Side-chain changes in a minibinder against a Microbulbifer thermotolerans acetyltransferase domain

The site on this N-acetyltransferase domain-containing protein from Microbulbifer thermotolerans posed a mixed chemical problem: prolines and other nonpolar residues to cover, exposed backbone to hydrogen-bond, and charged side chains at the margins. The binder was a 64-residue helical protein. All structures and binding effects described here were computational predictions, and none was measured.

Target sequence: MQVFTYGAGMIRPAVPSDFQRLQALWLRTLVDAHPSIPQQVWQGKLSNFGHCLQTADLCLVYTANGKQTAEGFALITGTDQLEYLCVSPAFTKRGAGSELMRCAKRGRPQLLMTVLEENLNGRYFLQQQDFKETGRQPCAVSGQAEILMRYRPKLKAA

Starting binder: MEEKKESQEWLRRNIKKLLKKIEKNGADEIDVFIIAFYYENYGEYFSKKQLEEMKKFLEKAEKQ

Predicted starting complex, target first:
């Protein structure tokens, strides 16, 4: 059985030895993406992240070729909720995010993801991945809008 | 307790949940990949019953 190989990296399922690294990636990427939200707010949510890892329906990890260290991950709950897609800064713009998204999309009639208004890079990435905005709602924690985004595969002619 | 026990608990719970979901909804190519990856690389962490269930699933997937 072959592991999925994509240019400079590989995708595999998460294992428990990843979890400390995934937490670090989660914290770093969320802090960097949300300049108006202090790091302490995200640190206070570490137990919630741990719970997502325990209850995930799918968690895929991106690694550099020949390496075991996670450099990105995608985490899905509830069959279609893309909770997180996080990529190490060293691997952004190298296709890691697109490859994780490609695997996350596979076999699903839709994917749903929320992104905060200030997360401009995340919003642009989701647009490029064919997600469309379906609504907005207030974010109780930050006071800015949460933007609801949906991906659906293109329908073929009936 | 030990890190190995915690890893075992997570892996066993994760595969049980995945197999139950496959029984309900059917399997896709990613499900086959995940089960094969865990079976081949982390087999020592699963119960004998789980290993048989994973093996049976993989043999079915190979025939198709």

The binder's first helix lay against target Pro16, Phe19 and Gln54 to Ala56, and its second ran from target Arg106 across Pro13 to Val15. Each variant was built on and compared with the incumbent, the best design so far, which was initially the starting binder.

Variant L11V/Y38W, modelled against the target, showed a loss in affinity. Binder Val11 still touched target Pro16, and the new tryptophan still covered target Pro13 and Val15. However, the hydrogen bond from binder Tyr38 to the target's Ala14 backbone disappeared, a plausible source of the loss.

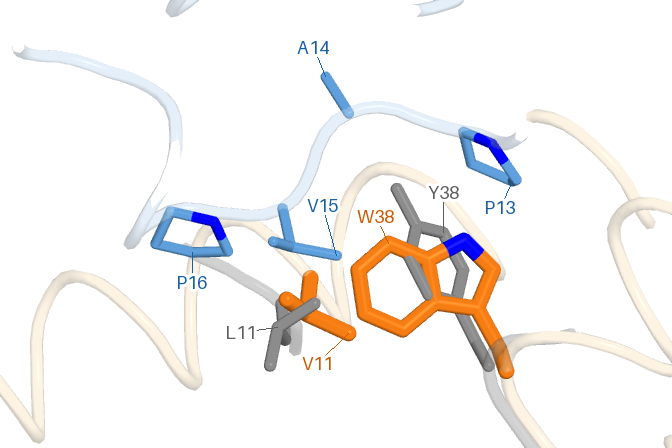
L11V/Y38W near target Pro13 to Pro16, with old side chains gray, new ones orange and target residues blue. In every panel, a dashed line is a polar contact in that particular model; some don't hold up in repeat predictions, and the text doesn't count them.

The main finding for W10Y/E40K was a weaker predicted interaction. Binder Trp10 had spanned target Pro16, Phe19 and Gln54, whereas the smaller tyrosine no longer reached Gln54. Binder position 40 had no persistent contact in either form, making the reduced ring coverage the likelier cause.

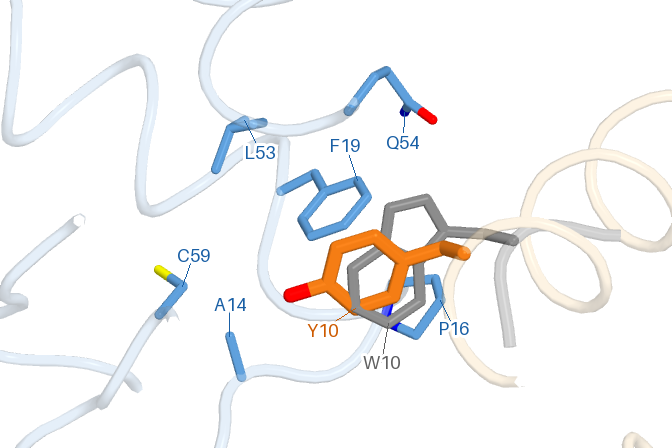
W10Y beside target Pro16, Phe19 and Gln54.

W10Y/R13K in the binder greatly weakened predicted binding. Tyrosine again fell short of target Gln54, and binder Lys13 only grazed that residue where arginine had hydrogen-bonded to it. Loosening both holds on the same glutamine may have compounded the cost.

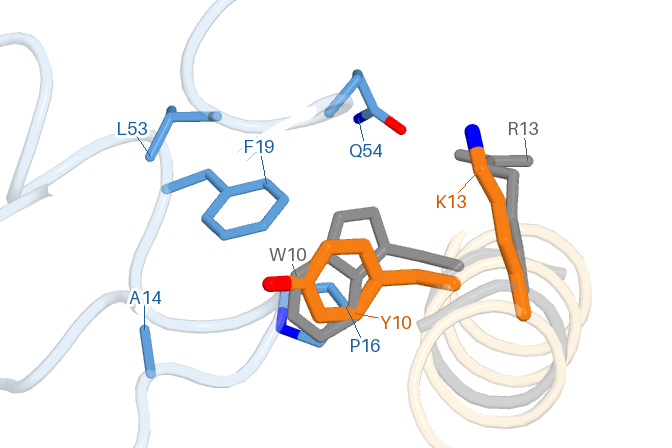
W10Y/R13K near target Pro16, Phe19 and Gln54.

Variant R13T/F33W gave essentially no change in computed affinity and was not kept. The short threonine lost the bond to target Gln54. Binder Trp33 kept target Arg12 and Pro13 but exchanged Met1, Val3 and Phe4 for Ile11 and Leu60, while binder Ile30 gained target Leu58. Either these gains offset the lost bond, or that bond mattered little alone.

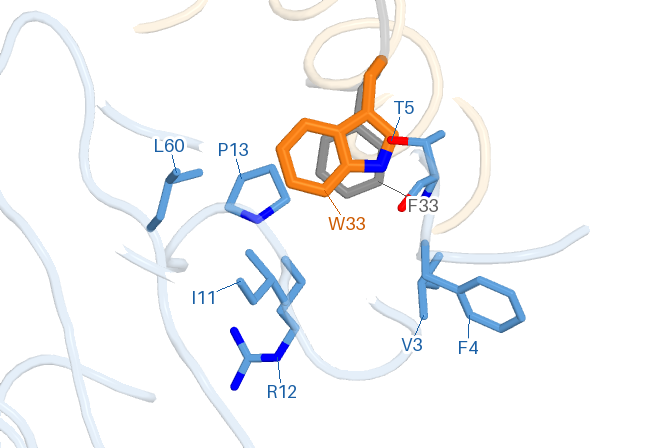
F33W among target Ile11, Arg12, Pro13 and Leu60.

The notable point about L11A/K17E was a much weaker predicted interaction, with no reliable binding arrangement. Binder Leu11 had touched target Pro16, and binder Lys17 had hydrogen-bonded to the target backbone at Thr55 and Ala56. Glutamate cannot donate such bonds and might be repelled by nearby target Asp57, although the shortened leucine could also have contributed.

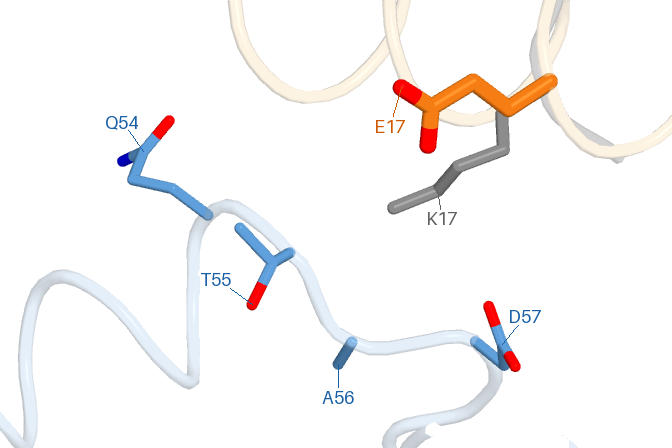
K17E near target Thr55, Ala56 and Asp57, with the variant laid onto the earlier design's pose.

W10Y/F33Y weakened modelled binding. Binder Tyr33 gained contact and a backbone hydrogen bond with target Ile11 while giving up Val3, and binder Tyr10 again missed target Gln54. An added hydrogen bond was thus no guarantee of a better design.

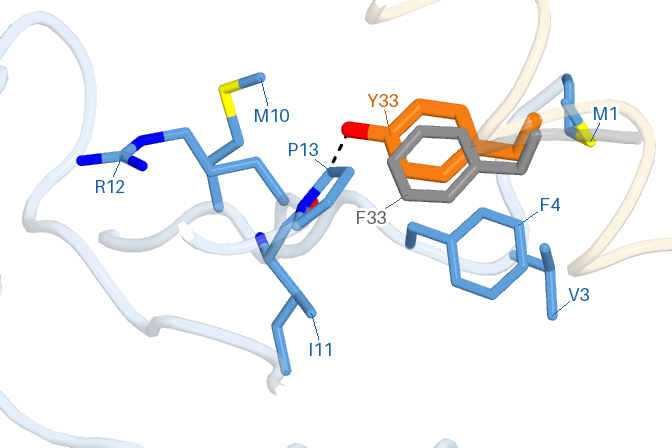
F33Y beside target Phe4, Ile11, Arg12 and Pro13.

Variant L11A/I30L brought a predicted loss in affinity. Alanine was too short to maintain contact with target Pro16, and binder position 30 moved from target Arg106 to Phe4. Either change could have been responsible. This complex remained well defined despite L11A, which pointed to K17E as a factor in the earlier collapse.

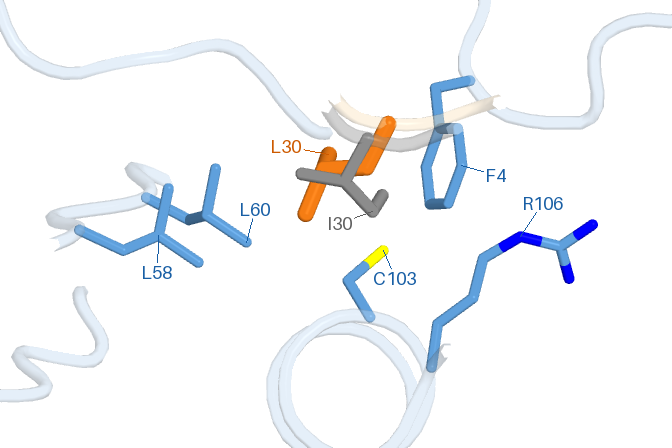
I30L near target Phe4 and Arg106.

For I30T/Y38F, the interaction was expected to weaken. The smaller, polar threonine only brushed target Leu58 and Arg106. Binder Phe38 preserved the ring contacts with target Pro13 and Val15 but had no hydroxyl for the Ala14 backbone, again suggesting a role for that bond.

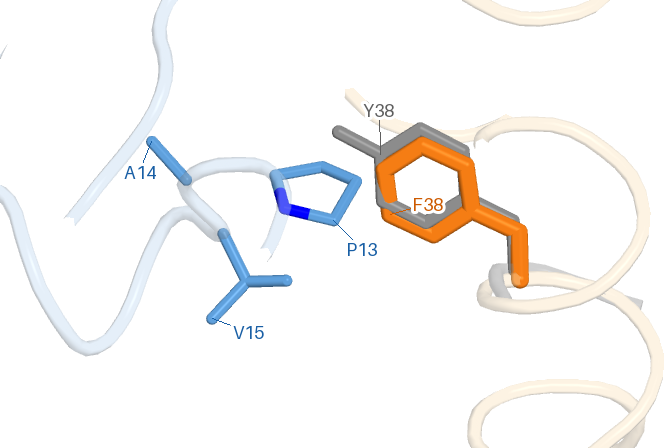
Y38F over target Pro13, Ala14 and Val15.

W10Y/F33L left predicted binding about as it was, and the incumbent stayed. Binder Tyr10 lacked the target Gln54 contact, Leu33 only skimmed target Ile11 to Pro13, and binder Lys17 lost its bond to target Ala56. These thinner contacts did not explain the result. Since the other W10Y variants had fared worse, leucine may have compensated.

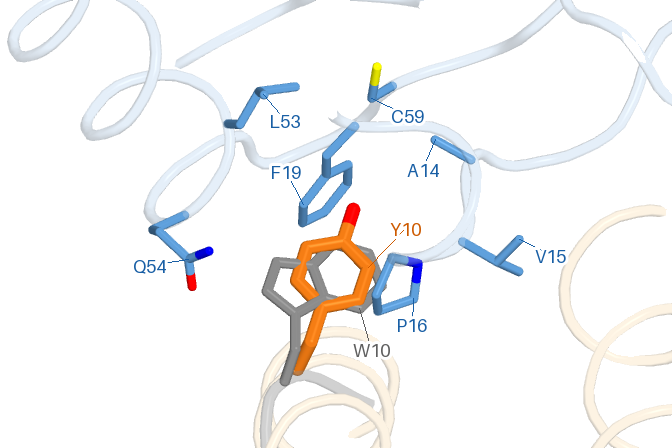
W10Y with target Pro16, Phe19, Leu53 and Gln54.

Variant K21N/A36M showed no appreciable change in computed affinity and was set aside. Neither binder position engaged the target consistently before or after, so the added methionine bulk apparently found nothing useful to cover.

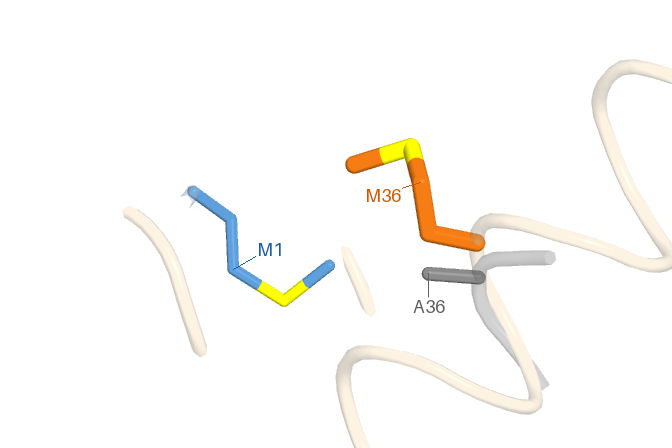
A36M near target Met1.

The result for I34L/F37Y was a far weaker predicted interaction. Binder Leu34 kept target Pro13 and added Leu58, while binder Tyr37 lay against target Arg12 and Pro13 as phenylalanine had. The contacts offered no clear explanation, though shifting the branch point from isoleucine to leucine might have disturbed a close fit.

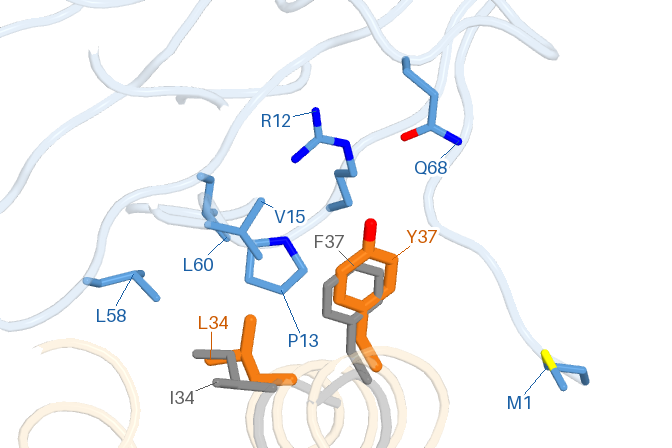
I34L/F37Y around target Arg12, Pro13 and Leu58.

I30Y/Y42I in the binder sharply weakened modelled binding. Tyr30 kept target Arg106 and added Phe4 and Cys103, including a hydrogen bond to the Cys103 backbone, while binder Ile42 still touched target Val15. Crowding by the new ring or poorer coverage by isoleucine could have outweighed these additions.

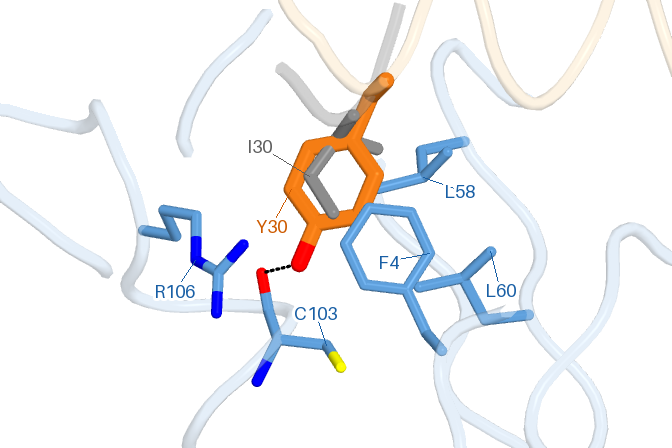
I30Y among target Phe4, Cys103 and Arg106.

Variant F33L/A36S produced a predicted gain in affinity and became the incumbent. Binder Phe33 had touched target Met1, Val3, Phe4, Arg12 and Pro13, whereas leucine retained just Val3. Binder position 36 still had no lasting contact. A smaller side chain at 33 may have let the helix settle more comfortably, consistent with W10Y/F33L, but neither change was tested alone.

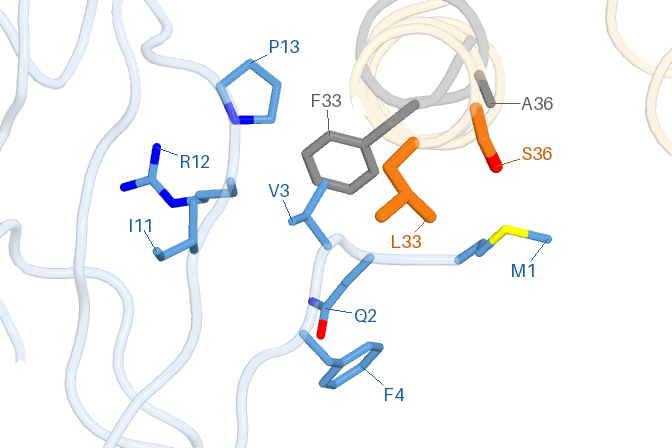
F33L/A36S near target Val3, Phe4, Arg12 and Pro13.

With L11Q/I34K, the predicted interaction was much weaker, and no dependable placement of the binder emerged. The original leucine and isoleucine had rested on target Pro16 and Pro13, respectively. Burying a polar amide or a charge against those nonpolar rings would probably cost hydration with little in return.

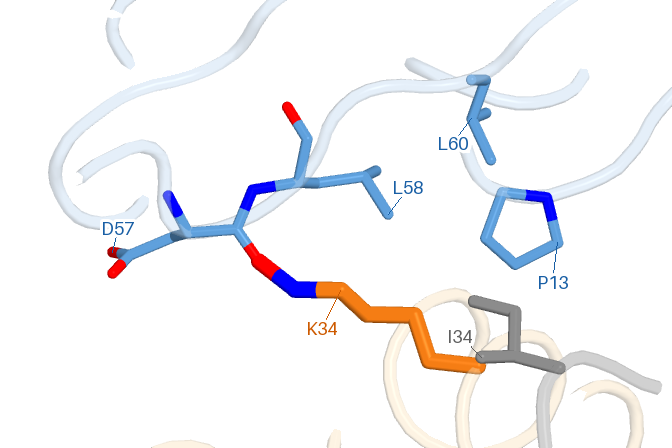
I34K near target Pro13, Leu58 and Leu60.

D28N/E29D strengthened predicted binding and was carried forward in the new incumbent. Binder Asp29 kept the salt bridge to target Arg106 without glutamate's additional packing. In the binder loop, Asn28 only grazed target Arg106 and Gly107, where aspartate had rested against Arg106. Elsewhere, binder Lys21 gained a salt bridge to target Asp57. A small repositioning may have allowed both charge pairs to form, although the separate roles of the changes remained unresolved.

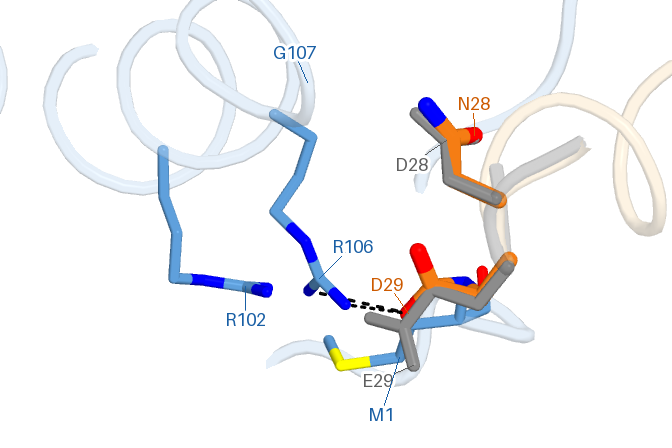
D28N/E29D beside target Arg106 and Gly107.

Variant Y38M/Y42F showed a computed loss in affinity. Binder Met38 still covered target Pro13 and Val15, and binder Phe42 still met Val15, but the bond to the target's Ala14 backbone was gone. Every replacement of Tyr38 had lost this bond and fared worse, although always alongside another change.

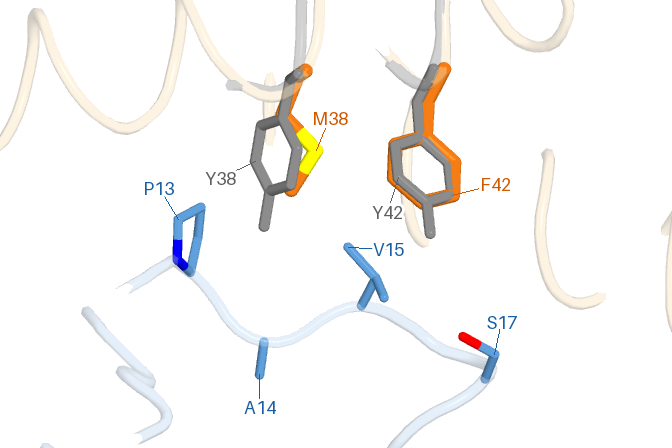
Y38M/Y42F along target Pro13, Ala14 and Val15.

F37Y/E62A was expected to leave the interaction essentially unchanged and was not adopted. Binder Tyr37 retained target Arg12 and Pro13, and position 62, in the binder's third helix, stayed off the interface. This tolerance cast suspicion on I34L in the earlier pairing with F37Y, though the incumbent had since changed.

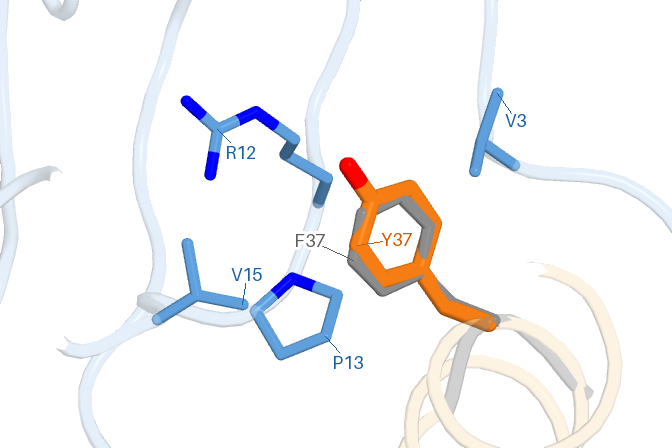
F37Y against target Arg12 and Pro13.

I34V/F37Y left modelled binding roughly as it was, so the incumbent remained. Binder Val34 still touched target Pro13, and Tyr37 kept its partners. Binder Asp29 and Ile30 added contacts with target Arg106 and Leu58, respectively, without evident benefit. Valine shares isoleucine's branching next to the backbone, which may explain why it was tolerated.

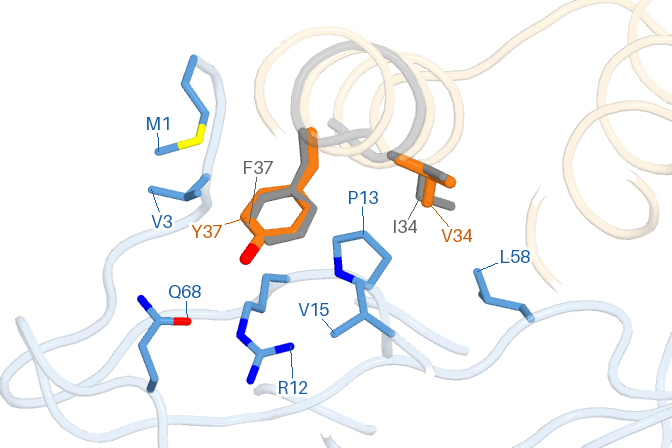
I34V/F37Y around target Arg12, Pro13 and Leu58.

Variant F37Y/K60E gave no real change in predicted affinity and was not retained. The ring again lay on target Arg12 and Pro13, its hydroxyl finding no target partner, and the charge reversal at binder position 60 lay outside the interface.

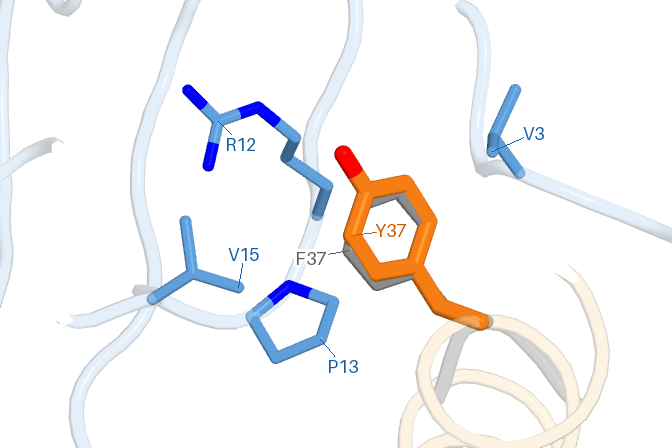
F37Y near target Arg12, Pro13 and Val15.

The best design overall was D28N/E29D/F33L/A36S. It had a confidently modelled interface and was predicted to bind far better than the starting binder.

Final binder: MEEKKESQEWLRRNIKKLLKKIEKNGANDIDVLIISFYYENYGEYFSKKQLEEMKKFLEKAEKQ

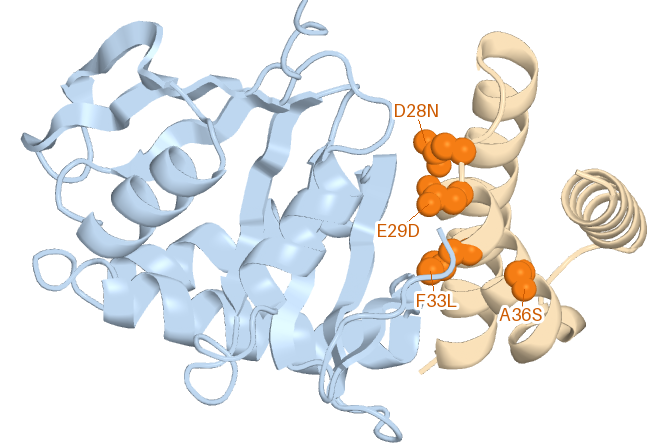
The final complex, with the target pale blue, the binder pale orange and the side chains of D28N/E29D/F33L/A36S as orange spheres.

Taken together, the predictions favored nonpolar coverage of the target's prolines, flanked by specific polar contacts. On the binder's first helix, this meant the large Trp10 ring across target Pro16, Phe19 and Gln54, supported by Leu11 on Pro16. Binder Arg13 and Lys17 supplied long hydrogen-bond donors for target Gln54 and the Thr55 and Ala56 backbone, with less evidence that Arg13 was essential. At the margins, binder Lys21 paired with target Asp57, and binder Asp29 with target Arg106.

On the binder's second helix, the favored side chains were isoleucine at 30 against target Cys103 and Arg106, a modest leucine at 33 against Val3, and isoleucine or valine at 34 against Pro13. Binder position 37 accepted phenylalanine or tyrosine in the improved design. Tyrosine was favored at 38, where it covered target Pro13 and Val15 while bonding to the Ala14 backbone, and was retained at 42 beside Val15.

The predictions argued against polar or charged side chains at binder positions 11 and 34, an acid at 17, leucine at 34, a smaller ring at 10, a bulky ring at 30 and removal of the Tyr38 hydroxyl. Because changes came in pairs, these assignments remained inferences, and extra contacts alone did not signal better predicted binding.